The target is the nucleoplasmin-like domain-containing protein from Papaver.

Target sequence: MTFWGIELKKGTSVIYDPRFNKVKGKLRVTKACFGVGTITSRCLVECRLRGQIPIVLCCLDMPGAGRSNMCSLDIEFGLDDGEVQFSINDDCGNFNESNSVFLSGYIVEK

Starting minibinder: MTFRAAAFRDENGRWYARSTDGHNVLMAIADTLEELKREIAEIVLLPYEEVEIDVKEDKEAMLEAAEKLRSN

Co-folded model of the target and the binder:
Amino acid sequence: MTFWGIELKKGTSVIYDPRFNKVKGKLRVTKACFGVGTITSRCLVECRLRGQIPIVLCCLDMPGAGRSNMCSLDIEFGLDDGEVQFSINDDCGNFNESNSVFLSGYIVEK
Amino acid sequence: MTFRAAAFRDENGRWYARSTDGHNVLMAIADTLEELKREIAEIVLLPYEEVEIDVKEDKEAMLEAAEKLRSN
Repeated sequence: MTFWGIELKKGTSVIYDPRFNKVKGKLRVTKACFGVGTITSRCLVECRLRGQIPIVLCCLDMPGAGRSNMCSLDIEFGLDDGEVQFSINDDCGNFNESNSVFLSGYIVEK
Repeated sequence: MTFRAAAFRDENGRWYARSTDGHNVLMAIADTLEELKREIAEIVLLPYEEVEIDVKEDKEAMLEAAEKLRSN
């Protein structure tokens, strides 16, 4: 198993494409959390498979709501799922350019 | 092998860490430094003893240290 981690910012997306990975295998996403800084808004973490509408993976909320700035995930993307696009959608539009979400997981090798 | 991360404790007593292996990036948050180290070890799939945390005075120092990890 090989560590995998990305950063997502407002207005950007990160593509996971199994064809270009050095490590072939299934991607398992296990955690999402806010980066450092003041978070004043709810944020949806989304993914999109090719030709599909976005799917909400989790909702991260204001830090004052306990540990809502982190979310445990158990989502797997196989080689047959193809390209996966990860992005965030800030519910209230208060997410600024210095705010980010980190996704962590691992690749299960074949 | 040793996995290094930079961390700081915010004004509310919460710990934040950031790191990279050159291709992947990591952020971890925990209530104690011990929990933070354990969380990082779980994320990167290494034994607890193989994670080293570089404690910094503030957010800016932590981010600067984490950026140096990316370049090395």

All structures and binding effects here are model predictions, and experiments might show otherwise.

## Candidate 1

I29E replaces a third-strand residue resting on target C33 and M70, and K59A shortens a second-helix lysine touching target V36. With both in place, the modelled binder appears to fall far short of the starting design. No reliable complex emerges. Charge beside nonpolar residues or the lost lysine contact could be responsible.

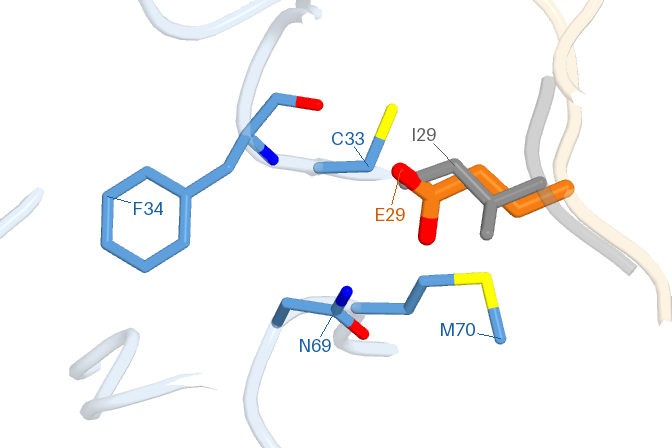
I29E overlaid on the earlier pose, with the old side chain gray, the new one orange, and target C33, F34, N69 and M70 blue. Here and below, any dashes link polar atoms that lie close in one sampled model; only those that persist from model to model count as bonds in the text.

## Candidate 2

F8Y adds a hydroxyl beside target V36. V25A trims a third-strand residue that pairs with the target backbone at G5 and touches I6, E7 and F102. Given these changes, the binder is predicted to bind worse. Its placement becomes uncertain. Alanine may support the backbone pairing less well, though F8Y could also contribute.

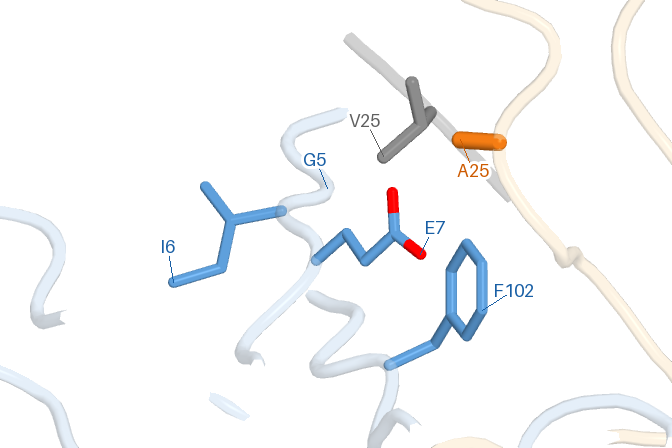
V25A overlaid on the earlier pose, beside target G5, I6, E7 and F102.

## Candidate 3

K59E reverses the charge of the helical lysine lying against target V36. Modelled with the target, this variant is seemingly a much weaker binder. It finds no dependable position, and the original V36 contact does not explain so large a loss.

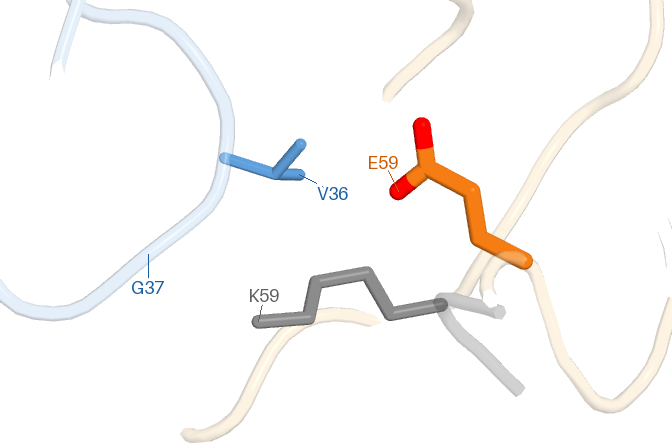
K59E overlaid on the earlier pose, near target V36 and G37.

## Candidate 4

R14V replaces a second-strand arginine grazing target G66, R67 and N69, while L45R alters a loop residue against target M1 and Y106. The binder is now predicted to bind more readily, and this becomes the working design.

V14 makes no stable contact, and R45 keeps both of leucine's partners. Binder E39 and M62 stop packing against target K31 and V36, respectively. Removing positive charge near target R67 may help, as may placing arginine beside the Y106 ring, but their effects cannot be separated.

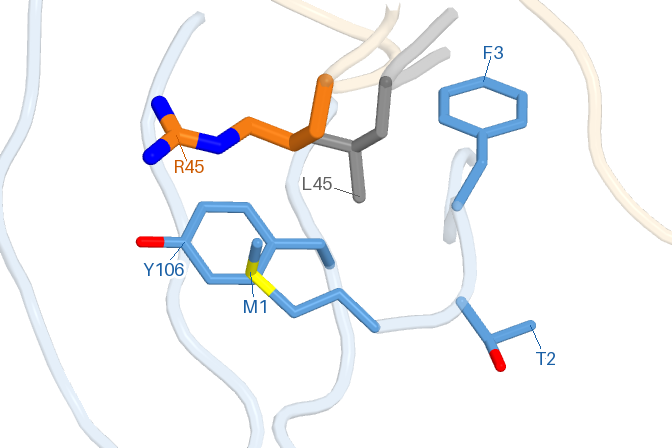
L45R beside target M1, T2, F3 and Y106.

## Candidate 5

V44Y enlarges a first-helix residue against target F3, and R45L restores leucine beside target M1 and Y106. With this pair, the binder is predicted to underperform the working design badly. Its docking is unresolved. Since leucine is accommodated in the starting design, crowding by tyrosine is a plausible cause, though the reversion may cost something too.

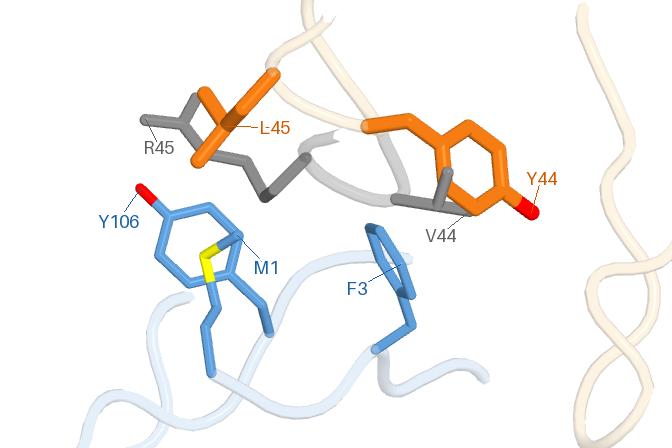
R45L and V44Y beside target M1, F3 and Y106.

## Candidate 6

M27L changes the third-strand methionine spanning target C33, G35, V36 and F102. Given leucine here, the binder is expected to bind far worse. No convincing arrangement remains. Both residues are hydrophobic, so this surface probably needs methionine's reach and unbranched flexibility.

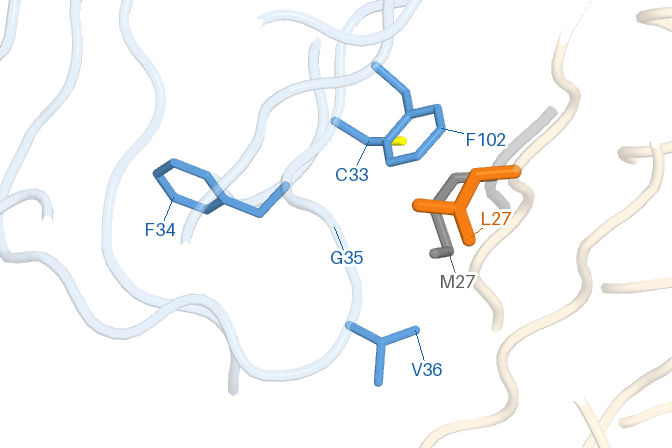
M27L among target C33, F34, G35, V36 and F102.

## Candidate 7

V25Q puts a polar side chain at the position pairing with target G5 and touching I6, E7 and F102. M27L again replaces the methionine over target C33, G35, V36 and F102. The modelled variant is seemingly a far weaker binder, with no settled orientation. M27L alone does similar damage, so little can be inferred about glutamine.

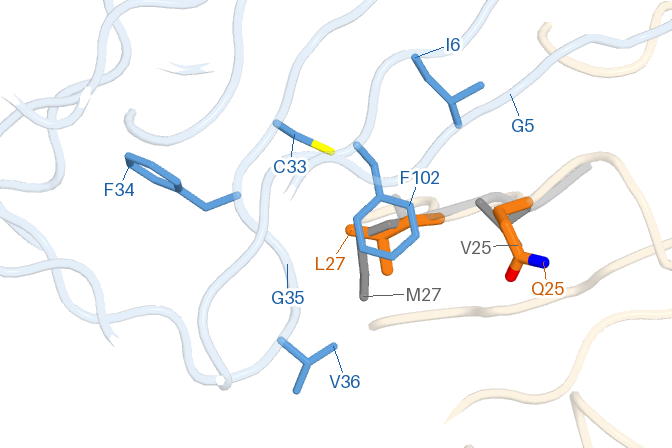
M27L and V25Q near target G5, I6, C33, V36 and F102.

## Candidate 8

H23S shrinks a loop residue brushing target G5, and E39W replaces the first-helix glutamate that forms a salt bridge with target K31. The binder now binds much less readily in the prediction, and its contacts cannot be assigned. Losing the charge pair and adding a bulky ring are likely costs, although H23S is not ruled out.

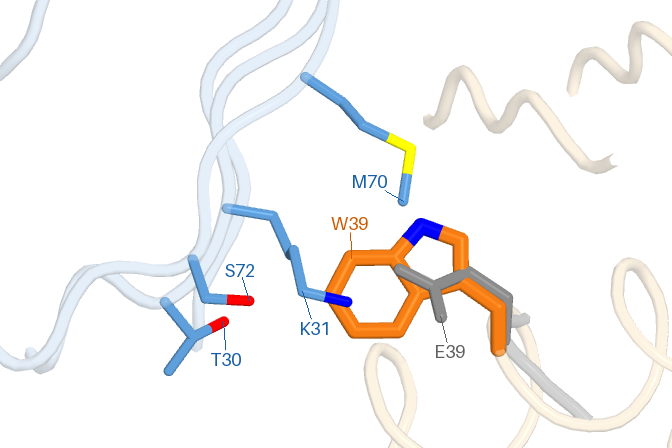
E39W overlaid on the earlier pose, near target T30, K31, M70 and S72.

## Candidate 9

L26H in the third strand and V44A in the first helix both alter residues resting against target F3. With these in place, the modelled binder appears to trail the working design by a wide margin. No trustworthy complex forms. Making one partner polar and another smaller probably dismantles the hydrophobic cradle around that ring.

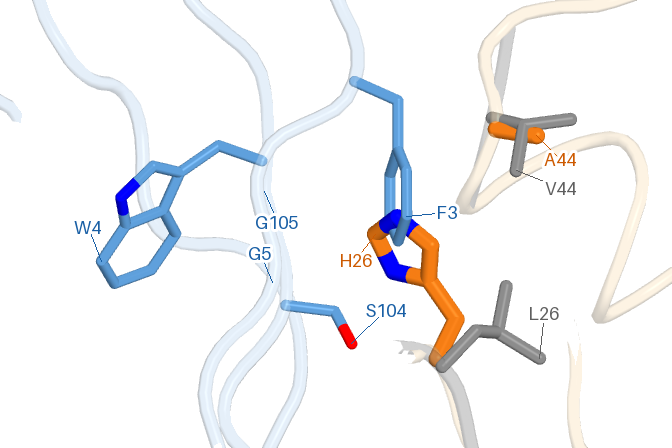
L26H and V44A overlaid on the earlier pose, near target F3, W4, G5, S104 and G105.

## Candidate 10

In the first helix, E39R reverses the charge paired with target K31, and I43M changes a neighbour of target F3. Given both, the binder is expected to bind far worse. Its position is indeterminate. Repulsion between arginine and target K31 is a reasonable explanation, with methionine's share unknown.

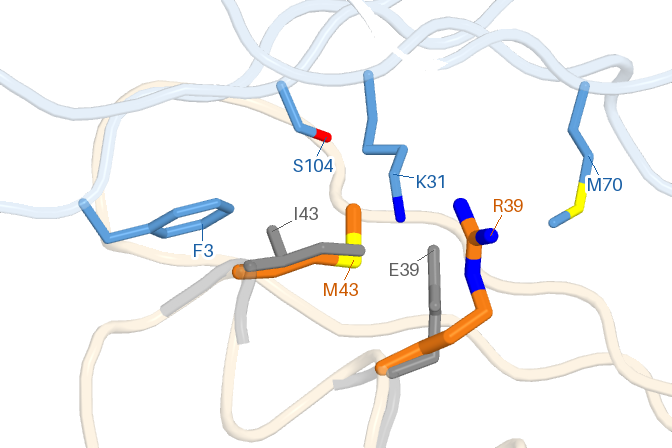
E39R and I43M overlaid on the earlier pose, near target F3, K31, M70 and S104.

## Candidate 11

I29E adds charge where isoleucine now only skims target C33, F34, N69 and M70. D31S removes a loop carboxylate paired with target R67. The modelled variant is seemingly much weaker as a binder and cannot be placed reliably. Both candidates containing E29 fare poorly, suggesting that its charge is unwelcome, but the missing salt bridge could matter here too.

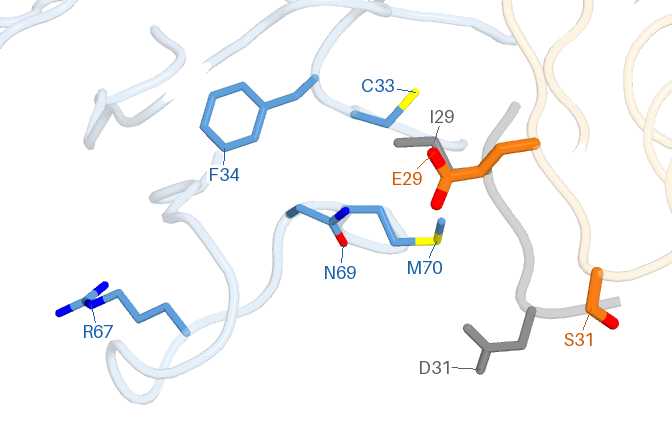
I29E and D31S near target C33, F34, R67, N69 and M70.

## Candidate 12

H23F and I29M make hydrophobic substitutions at two light contacts, the first with target G5 and the second with target C33, F34, N69 and M70. The binder is now predicted to bind less readily. F23 grazes target K22 instead of G5, while M29 settles against target N69. Both may gain little from these polar neighbours, though the contacts give no clear cause.

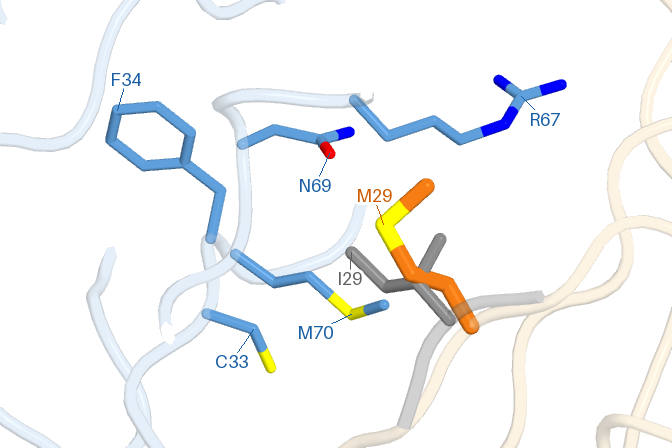
I29M beside target C33, F34, R67, N69 and M70.

## Candidate 13

L26V shortens a strand residue touching target F3, and R45W puts a large ring in the loop contacting target M1 and Y106. With both present, the binder is predicted to do far worse than the working design. No clear binding mode survives. Valine may fit poorly against target F3, tryptophan may crowd its neighbours, or both.

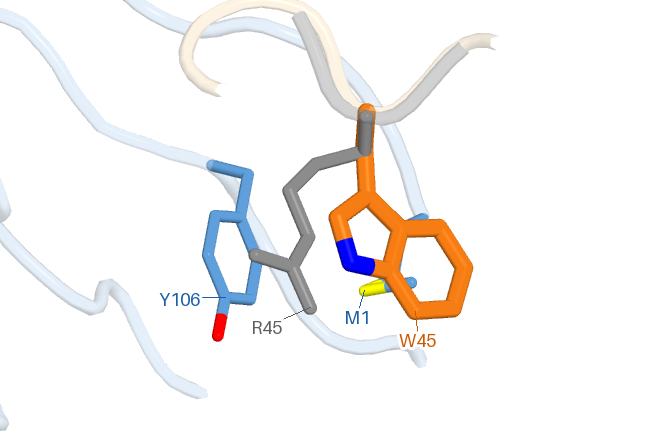
R45W overlaid on the earlier pose, beside target M1 and Y106.

## Candidate 14

Y16W enlarges the second-strand aromatic residue lying on target V36. Given this change, the binder is expected to bind better, and W16 joins the working design.

Tryptophan covers target G35 as well as V36, and binder M62 regains its contact with V36. Glycine leaves its backbone accessible, so a broader flat ring probably suits this patch. Here the gain belongs to a single change.

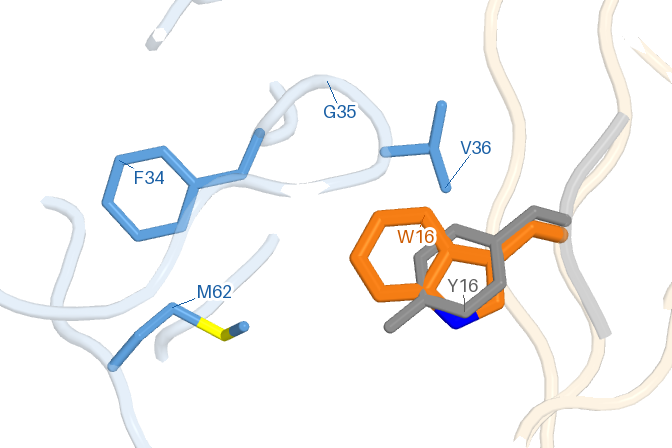
Y16W beside target F34, G35, V36 and M62.

## Candidate 15

I43N substitutes a small amide for a first-helix isoleucine against target F3. Modelled in complex, this variant is seemingly a far weaker binder. Its placement is unreliable. Asparagine offers less nonpolar surface and favors helices less, so both the contact and its supporting helix may suffer.

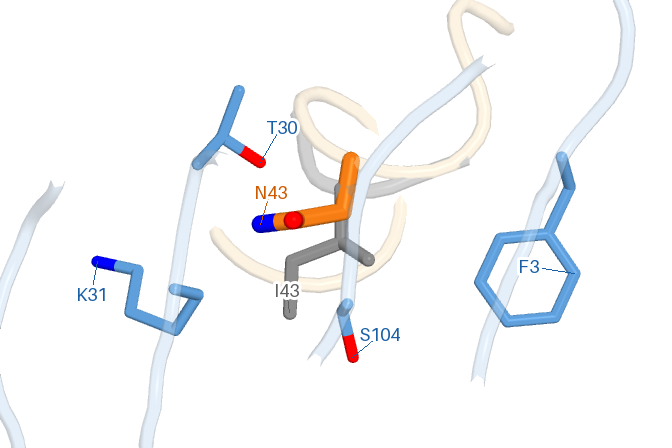
I43N overlaid on the earlier pose, near target F3, T30, K31 and S104.

## Candidate 16

R18Y replaces the second-strand arginine against target F102, and K59E again reverses the charge beside target V36. The binder is predicted to bind about as before, so neither change is kept.

Both new residues retain those partners. Binder I43 gains contact with target K31, while binder M62 leaves target V36. The contrast with K59E alone suggests that its cost depends on context: R18Y or the changes already adopted may compensate.

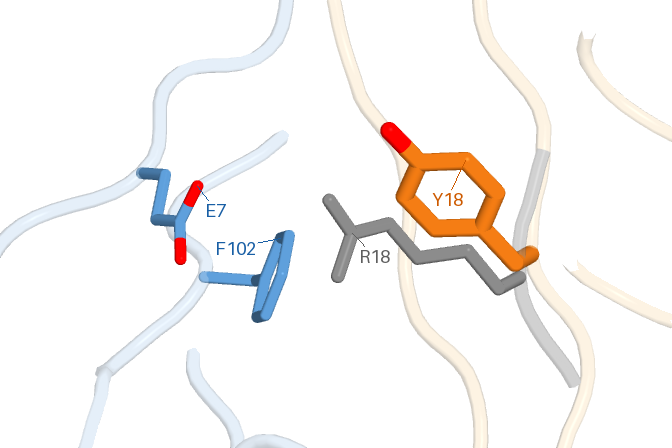
R18Y beside target E7 and F102.

## Candidate 17

L26T introduces a smaller, polar residue against target F3, and R45Y replaces the arginine now resting on target Y106. With these in place, the modelled binder appears to underperform the working design.

T26 still touches target F3, Y45 reaches target M1 and Y106, and binder R18 gains a salt bridge to target E7. These contacts do not explain the decline, though threonine may cover the F3 ring less well.

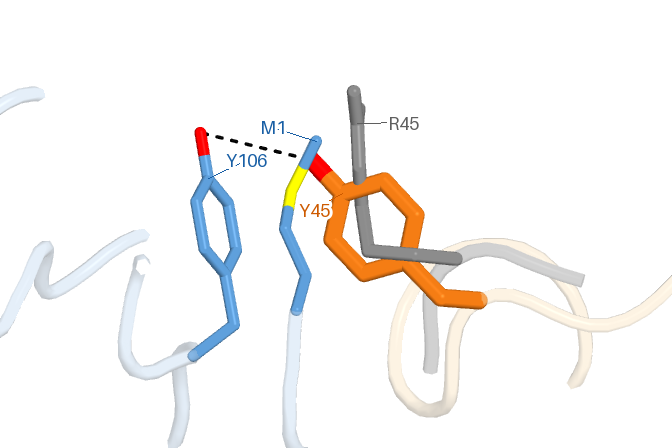
R45Y beside target M1 and Y106.

## Candidate 18

I29A trims the strand residue now against target C33, and D54E lengthens a fourth-strand residue with no lasting target contact. Given both, the binder is predicted to bind better, and both are kept.

A29 only brushes target C33, G66, R67, N69 and M70, while E54 stays out of steady contact. Binder F3 gains contact with target F3, V14 with target A65, and W16 with target F34. Binder M27 and M62 lose target C33 and V36, respectively. Alanine may let the binder settle differently, though a contribution from D54E remains possible.

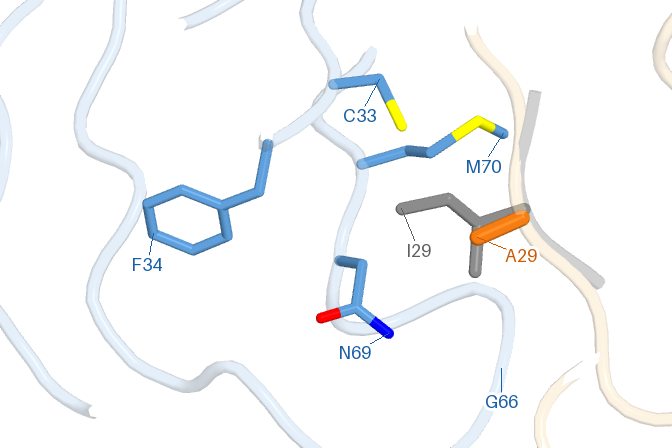
I29A near target C33, F34, G66, N69 and M70.

## The resulting design

Candidate 18 is the best overall. It carries R14V, Y16W, I29A, L45R and D54E, has a confidently modelled interface, and is predicted to bind far better than the starting design.

Final sequence: MTFRAAAFRDENGVWWARSTDGHNVLMAAADTLEELKREIAEIVRLPYEEVEIEVKEDKEAMLEAAEKLRSN

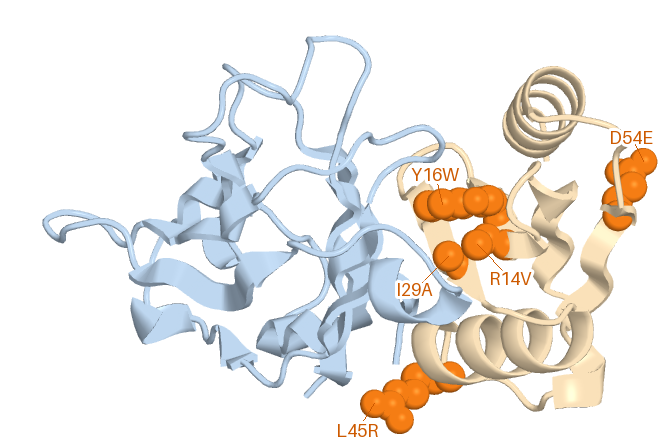
The final complex, with the target pale blue, the binder pale orange, and side chains that differ from the start as orange spheres.

## What this target wants

The predictions favor a hydrophobic cradle around target F3, built from binder L26, I43 and V44, next to hydrogen bonds from N24 and V25 to the target backbone. Over target G35 and V36, they favor flexible methionine at binder position 27 and broad tryptophan at 16, with F8 and K59 also touching V36. Single changes give the clearest support for W16, M27 and I43.

Evidence from paired changes favors acidic binder residues at 31 and 39, near target R67 and K31, along with valine at 14, small alanine at 29, and arginine at 45 against target M1 and Y106.

The predictions argue against leucine at 27 and polar residues in the cradle. More tentatively, they discourage resizing V25, L26 or V44, placing glutamate at 29, and putting bulky or positive residues at 39. Charge reversal at 59 needs checking in each new background.